Biochemist: We have a nanobody aimed at a deoxycytidylate deaminase from an unclassified Caudoviricetes virus.

Target: MLKWRKRFLRLAREVASWSKDPSTKVGCVVVDPKTKKIISLSYNGFPRNHPDDEELYKDRQYKLDNIIHAEMNSVIGNDVNGMDLYVWPFFCCSNCAKHVVQSGIKMVCSSNLTPERWIDDLNKSKSIFETSEVEYIIFKDKFLDMSEDEIEIEVIVDEGYIKPASW

Starting design: QVQLQESGGGLVQAGGSLRLSCAASGTDISNAVAGWYRQAPGKEREFVAAIEFSGYTPYADSVKGRFTISRDNAKNTVYLQMNSLKPEDTAVYYCAVVEPDKTSARSRVYWGQGTQVTVSS

In silico complex, binder last:
Amino acid sequence: MLKWRKRFLRLAREVASWSKDPSTKVGCVVVDPKTKKIISLSYNGFPRNHPDDEELYKDRQYKLDNIIHAEMNSVIGNDVNGMDLYVWPFFCCSNCAKHVVQSGIKMVCSSNLTPERWIDDLNKSKSIFETSEVEYIIFKDKFLDMSEDEIEIEVIVDEGYIKPASW
Amino acid sequence: QVQLQESGGGLVQAGGSLRLSCAASGTDISNAVAGWYRQAPGKEREFVAAIEFSGYTPYADSVKGRFTISRDNAKNTVYLQMNSLKPEDTAVYYCAVVEPDKTSARSRVYWGQGTQVTVSS
Repeated sequence: MLKWRKRFLRLAREVASWSKDPSTKVGCVVVDPKTKKIISLSYNGFPRNHPDDEELYKDRQYKLDNIIHAEMNSVIGNDVNGMDLYVWPFFCCSNCAKHVVQSGIKMVCSSNLTPERWIDDLNKSKSIFETSEVEYIIFKDKFLDMSEDEIEIEVIVDEGYIKPASW
Repeated sequence: QVQLQESGGGLVQAGGSLRLSCAASGTDISNAVAGWYRQAPGKEREFVAAIEFSGYTPYADSVKGRFTISRDNAKNTVYLQMNSLKPEDTAVYYCAVVEPDKTSARSRVYWGQGTQVTVSS
């Protein structure tokens, strides 16, 4: 299971590089955990059919007014009920977390590169997921570059809501 | 307008080798994620291998050590070298390319038509 979490987090990192946001590049992958089928690949960017103009991304207020988060881009308009969501470089913000829950995502996985200024909001997101029975796992970013044969047990920074193996 | 043309399939005896090619047009694979999937009769389409533009190459466990994915950006082509073939590798092999959709900040996925690989015992 860990090797697939690494593969999907690496893919989210690849997808993040497609973003034209000069400050924050985020990539998101939604997968079917049973088949490993990719349901969606998205990054943060302007809405559908918006001009893809790099100068508009450099206008900070315009960008803040118009950008869509990668997580939102991944779940809106896709059937993601029961699926897993992978996001890089850091965990969902609390606003996205509510929509991720509502979409039926069952597990959220991310890297741990959350900026210090976002830690309080990250804690809100964890609470939202725990309350709504959404599993989450946050990995050290180094996990993405480790050999699949050398994955250390200490690569998990935080995890929550693990459904009991009662059946 | 994006087109993927697979070639190199065929009939081969167990233990033999084949090299599949996927020539892309209408897209630049140097900034894309590419991969191979396969579908055996009566089975669901399954992941075989992928190559990220960073160079990372994950494989399905059933083919690891026998198959090698690669690409030639100058020829805009993705390859799958298949060695030590087994009857269980018999399937239609599909090329897939995933690129950014700049109009939506999402991905676009393109599929080839597939090429048959048959491994006889």

How does it sit?

Structural biologist: Every structure and binding outcome here is computed, not measured. With each chain numbered sequentially, the binder's CDR2 lies along the target helix bearing Arg7, Arg10 and Glu14. CDR3 pairs its backbone with the target strand at Leu41 and Tyr43.

Biochemist: The first trial is Glu52Thr, in CDR2. How does it fare?

Structural biologist: It scores far above the starting design and becomes the parent sequence. Glu52 sat against the target's Glu14, like charge beside like, whereas threonine hydrogen-bonds to it. Trading repulsion for a bond probably explains the gain.

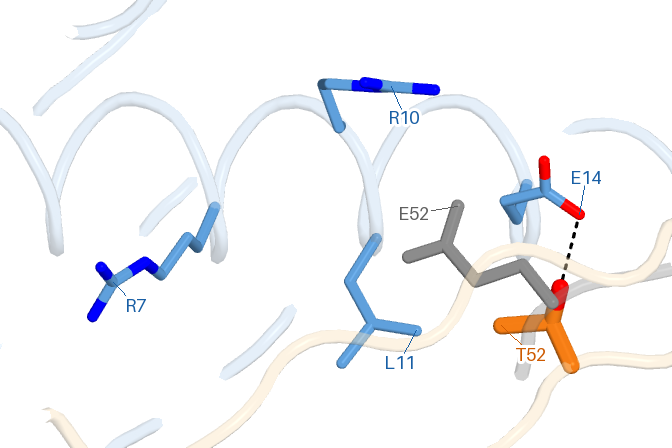
Glu52Thr near target Leu11 and Glu14, with the old side chain gray, the new one orange and target residues blue. Each close-up shows one of several predicted models, with close polar atoms joined by dashes; some don't hold up in repeat predictions, and the text doesn't count them.

Biochemist: What about Tyr56Trp, also in CDR2?

Structural biologist: The calculation strongly disfavors it. Tyrosine hydrogen-bonds to the target's Arg7 backbone and rests against Arg10 and Glu14. Tryptophan touches both arginines but loses the bond and the Glu14 contact, perhaps because its larger ring fits differently.

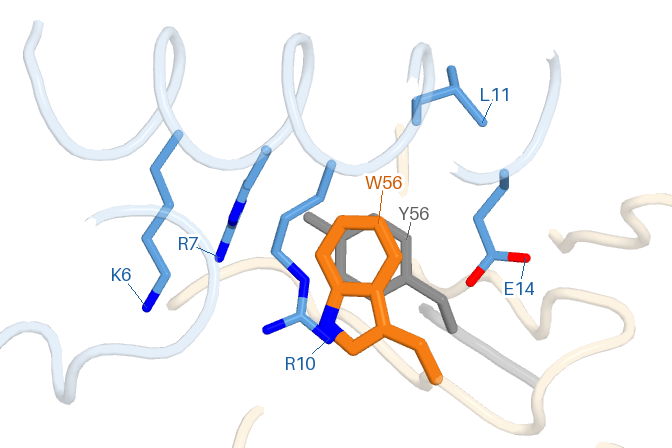
Tyr56Trp beside target Arg7, Arg10 and Glu14.

Biochemist: And removing that side chain, with Tyr56Gly?

Structural biologist: It scores far below the parent sequence, with no reliable placement on the target. Glycine offers nothing to cover the helix where the ring lay.

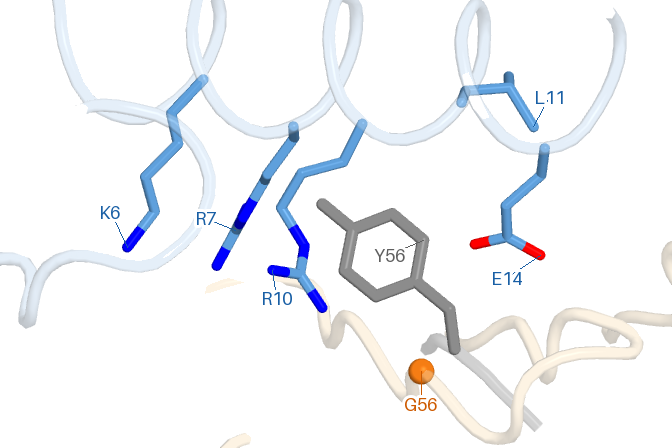
Tyr56Gly with target Arg7, Arg10 and Glu14.

Biochemist: How does Ser107Asn do in CDR3?

Structural biologist: It is heavily disfavored. Serine nestles against the target's Leu41 and hydrogen-bonds to its backbone. Asparagine may be too long for that spot, though the resulting complex is too uncertain to tell.

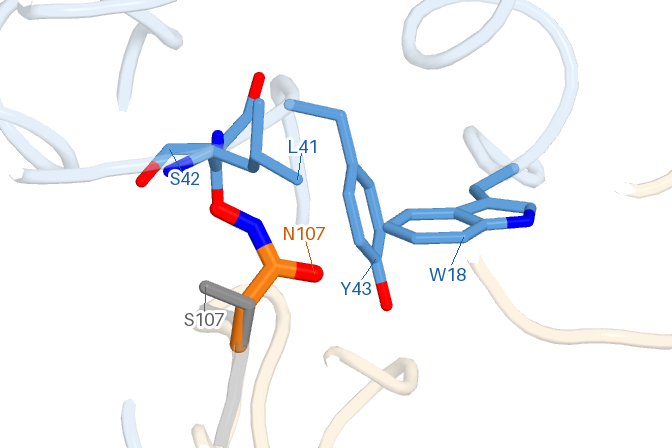
Ser107Asn near target Leu41, Ser42 and Tyr43.

Biochemist: Suppose CDR3 takes Asp101Ala/Ser104Thr.

Structural biologist: The pair scores far below the parent sequence and yields no dependable binding mode. Asp101 only grazes the target's Tyr43, while Ser104 bonds to it through the backbone and touches Arg48. Either replacement might disturb the loop's shape.

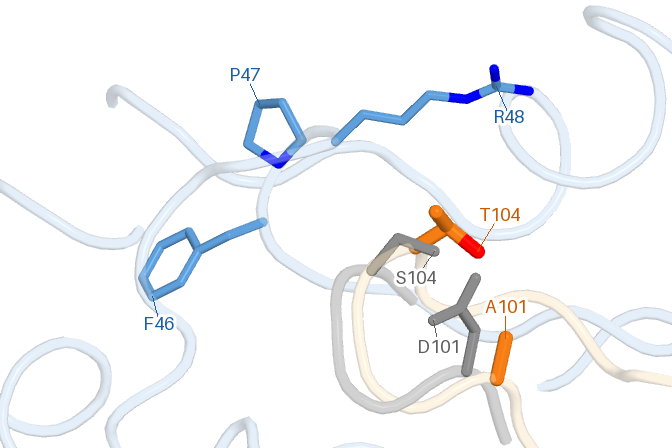
Asp101Ala/Ser104Thr near target Phe46, Pro47 and Arg48.

Biochemist: Back in CDR2, what does Tyr56Leu do?

Structural biologist: It too is strongly disfavored, and its placement is uncertain. Leucine is hydrophobic but lacks the flat ring and hydroxyl, so greasiness alone seems insufficient beside the target's Arg10.

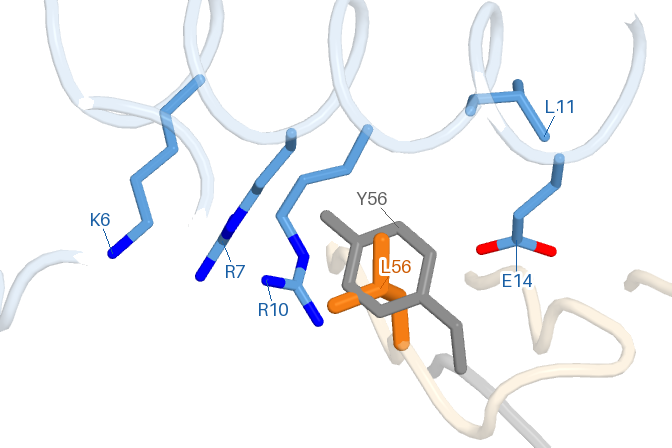
Tyr56Leu alongside target Arg7, Arg10 and Glu14.

Biochemist: Next is Pro58Phe/Val109Ile, in CDR2 and CDR3 respectively.

Structural biologist: The calculation favors it, and both replacements enter the parent sequence. Proline touched only the target's Arg7; phenylalanine also reaches Trp4 and Phe8, forming an aromatic cluster. Ile109 just brushes target Ile38 and Ile39, where valine had no steady contact, and the binder's Tyr56 loses its hydrogen bond. The cluster is the likelier benefit, but this trial cannot separate the replacements.

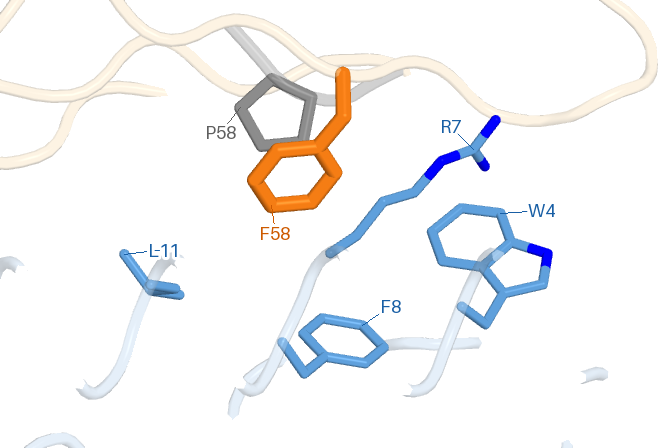
Pro58Phe with target Trp4, Arg7 and Phe8.

Biochemist: What happens with Ala105His, in CDR3?

Structural biologist: It scores about level, so alanine stays. Histidine keeps the backbone pairing with the target's Tyr43 and adds hydrogen bonds to Tyr43 and the Phe46 backbone. Those may merely repay the cost of taking polar groups out of water.

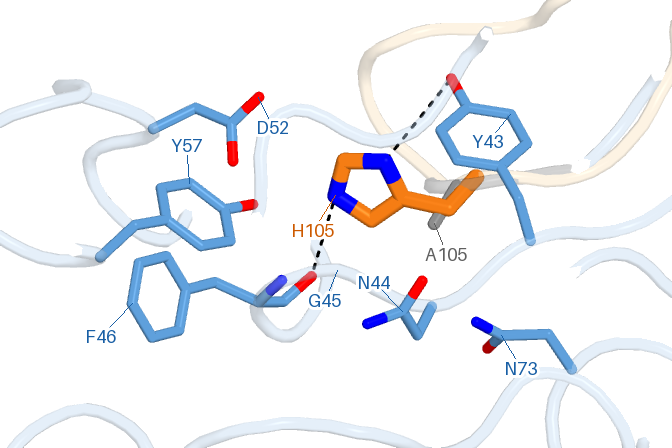
Ala105His near target Tyr43, Gly45 and Phe46.

Biochemist: And Lys102Arg, in the same loop?

Structural biologist: It is neither favored nor disfavored, and is not kept. Lysine hardly reaches the target's Asp52. Arginine bonds to the backbone of target Trp18, but contacts elsewhere disappear, including binder Asp61's salt bridge to Arg7, possibly cancelling the gain.

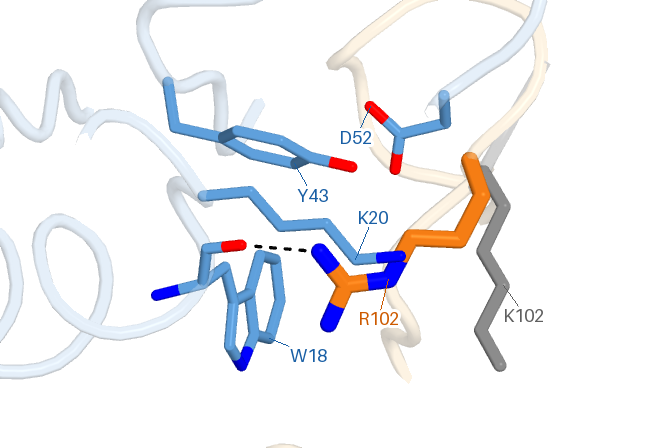
Lys102Arg with target Trp18, Lys20 and Asp52.

Biochemist: How about Pro100Leu, also in CDR3?

Structural biologist: It scores above the parent sequence and is carried forward. Proline touched the target's Trp18 and Tyr43; leucine keeps those and extends to Val15 and Leu41. It appears to fill the hydrophobic space between helix and strand more completely.

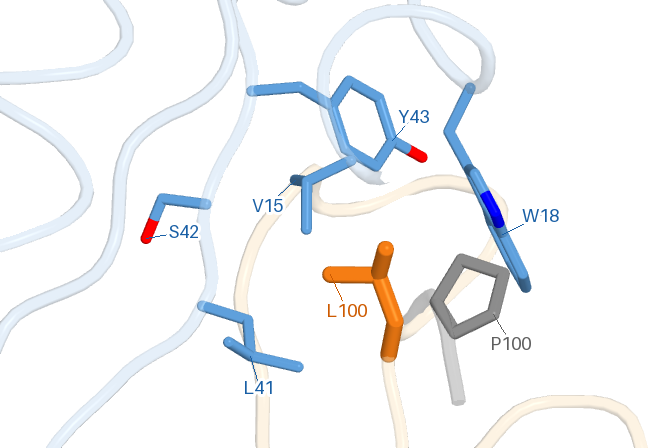
Pro100Leu among target Val15, Trp18, Leu41 and Tyr43.

Biochemist: Further along the loop, what of Thr103Asn/Arg106Ile?

Structural biologist: The pair scores much the same and is left out. Asn103 retains threonine's contact with the target's Asp52 and adds a bond to Lys20. Ile106 gives up arginine's bonds to the Asn73 and Ile76 backbones but escapes its repulsion with target Arg48. These effects may balance.

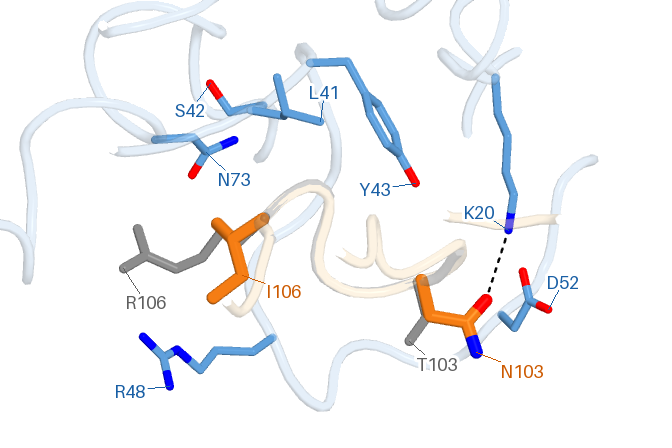
Thr103Asn/Arg106Ile near target Lys20, Arg48, Asp52 and Asn73.

Biochemist: What does Phe58Glu do in CDR2?

Structural biologist: It scores far below the parent sequence. Glutamate forms a salt bridge with the target's Arg7 but abandons Trp4 and Phe8. Covering those rings seems worth much more than pairing charges.

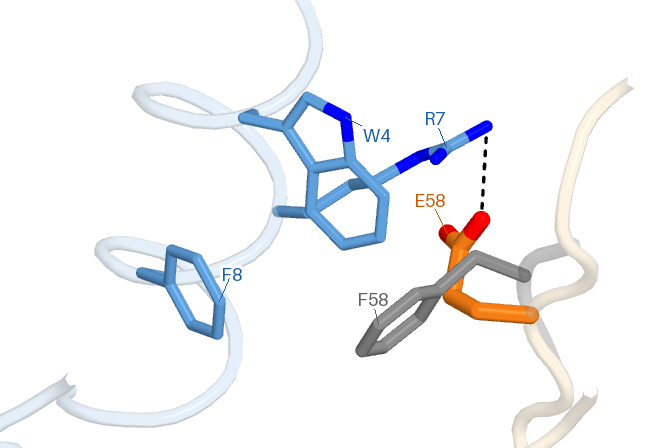
Phe58Glu beside target Trp4, Arg7 and Phe8.

Biochemist: And Val98Thr/Ser107Tyr, both in CDR3?

Structural biologist: The calculation disfavors it by a wide margin and finds no convincing arrangement. Val98 lies against the target's Ile38 and Leu41, where threonine would introduce a polar group. Tyrosine could crowd Ser107's place beside Leu41, as asparagine may have. Either could be responsible.

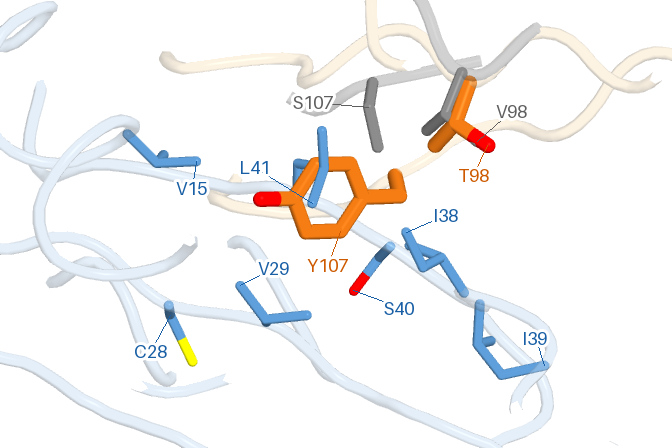
Val98Thr/Ser107Tyr laid onto the parent sequence's pose, near target Ile38, Ser40 and Leu41.

Biochemist: What about Arg106Lys, in that loop?

Structural biologist: It scores roughly even, so arginine remains. Lysine keeps the bonds to the target's Asn73 and Ile76 backbones, without the close approach to Arg48's charge. Since isoleucine was also tolerated, in a pair, this position seems permissive.

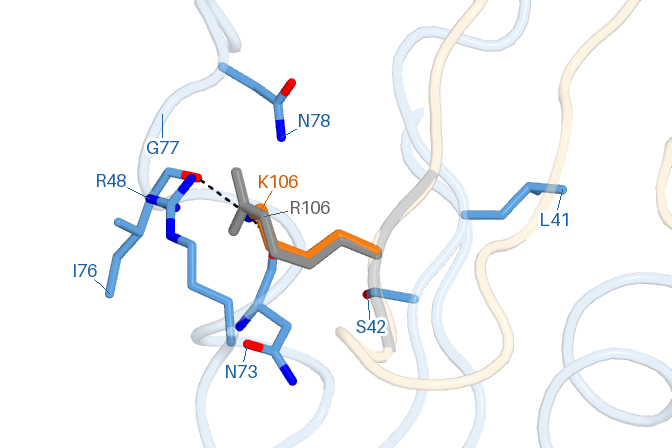
Arg106Lys with target Arg48, Asn73 and Ile76.

Biochemist: Returning to CDR2, how does Tyr56Arg fare?

Structural biologist: It is disfavored. Tyrosine now rests on the target's Arg7 and Arg10; arginine keeps only Arg10 and brings a like charge close to it. The binder's Phe58 also loses Trp4 and Phe8, so repulsion may unsettle the neighboring cluster.

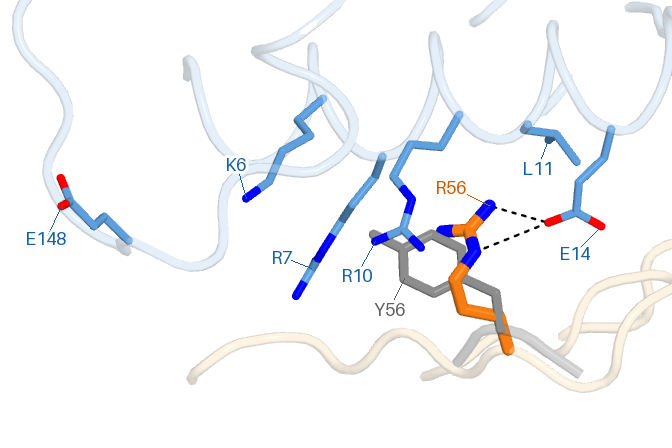
Tyr56Arg near target Arg7, Arg10 and Glu14.

Biochemist: And Tyr56Phe/Phe58Trp together?

Structural biologist: They score on a par with the parent sequence, which stands. Phe56 keeps the target's Arg10 but not Arg7, while Trp58 holds the aromatic cluster and adds Leu11. The tyrosine hydroxyl looks dispensable here, unless tryptophan compensates for its loss.

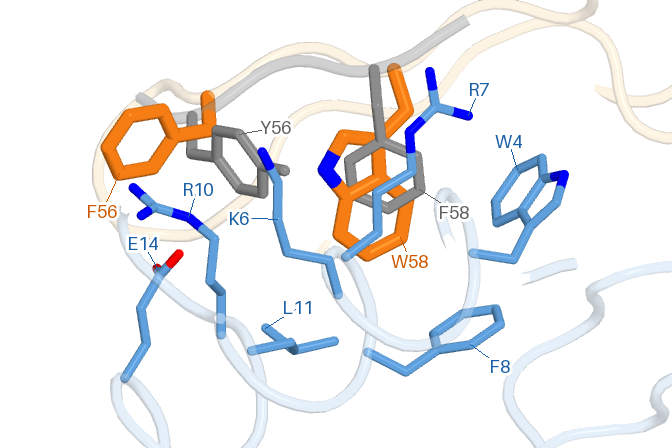
Tyr56Phe/Phe58Trp with target Trp4, Arg7, Phe8, Arg10 and Leu11.

Biochemist: What comes of Tyr56Ser/Lys102Arg, across CDR2 and CDR3?

Structural biologist: It scores below the parent sequence. Serine loses the target's Arg7 and only skims Arg10 and Glu14. Arg102 still touches Trp18 but lacks the backbone bonds that Lys102 now makes to Lys20 and Tyr43. Losing the ring is a plausible cause, although Lys102Arg was neutral only before Leu100 arrived and may contribute.

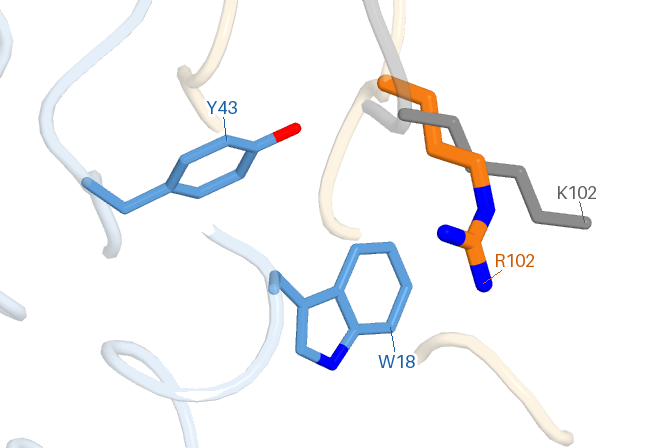
Lys102Arg beside target Trp18 and Tyr43.

Biochemist: How does Ser54Arg/Val98Phe do, in those same loops?

Structural biologist: The calculation disfavors it. Arg54 reaches the target's Ser17 but loses serine's side-chain bond to Glu14. Phe98 touches Ile38 and Leu41 as valine did, and framework contacts shift, bringing binder Glu44 near the like charge of target Asp32. The lost bond or the added bulk could explain the drop.

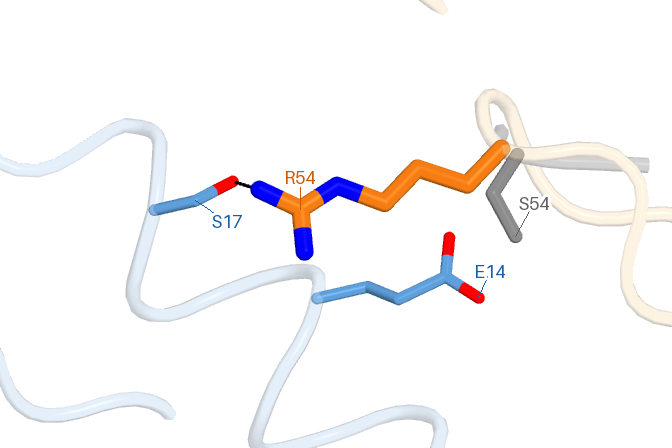
Ser54Arg with target Glu14 and Ser17.

Biochemist: Which design comes out best overall?

Structural biologist: The one carrying Glu52Thr/Pro58Phe/Pro100Leu/Val109Ile. It scores far above the start, and its predicted interface is confident.

Final design: QVQLQESGGGLVQAGGSLRLSCAASGTDISNAVAGWYRQAPGKEREFVAAITFSGYTFYADSVKGRFTISRDNAKNTVYLQMNSLKPEDTAVYYCAVVELDKTSARSRIYWGQGTQVTVSS

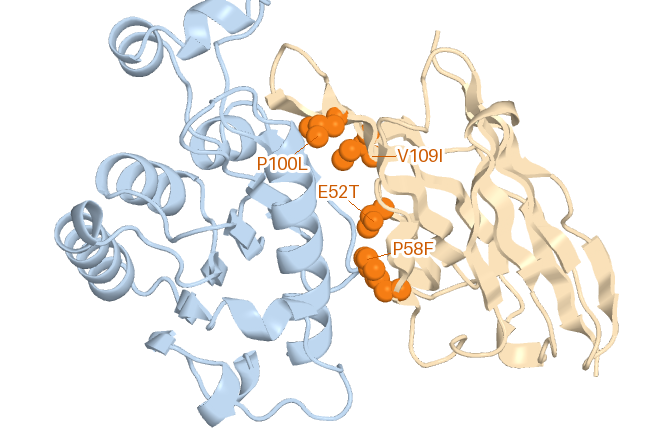
The final complex, with the target pale blue, the binder pale orange and side chains that differ from the start as orange spheres.

Biochemist: So what does this target want from a binder?

Structural biologist: Along the helix, the predictions favor a small, neutral hydrogen-bonding residue at binder position 52, facing the target's Glu14, which Ser54 also engages. They favor a tyrosine-sized ring at 56 against Arg10, and an aromatic side chain at 58 against Trp4 and Phe8.

In CDR3, they favor leucine at 100, among the target's Val15, Trp18, Leu41 and Tyr43, and preserving the backbone pairing at 105 and 107, with serine at 107. Valine is the safest choice at 98, though it was replaced only in pairs. The side chains tried at 105 and 106 make little predicted difference.

The predictions weigh against an acid at 52 or 58, tryptophan or a nonaromatic residue at 56, and a larger side chain at 107. Here, relieving a charge clash and covering hydrophobic surface appear to do more for predicted binding than adding polar contacts alone.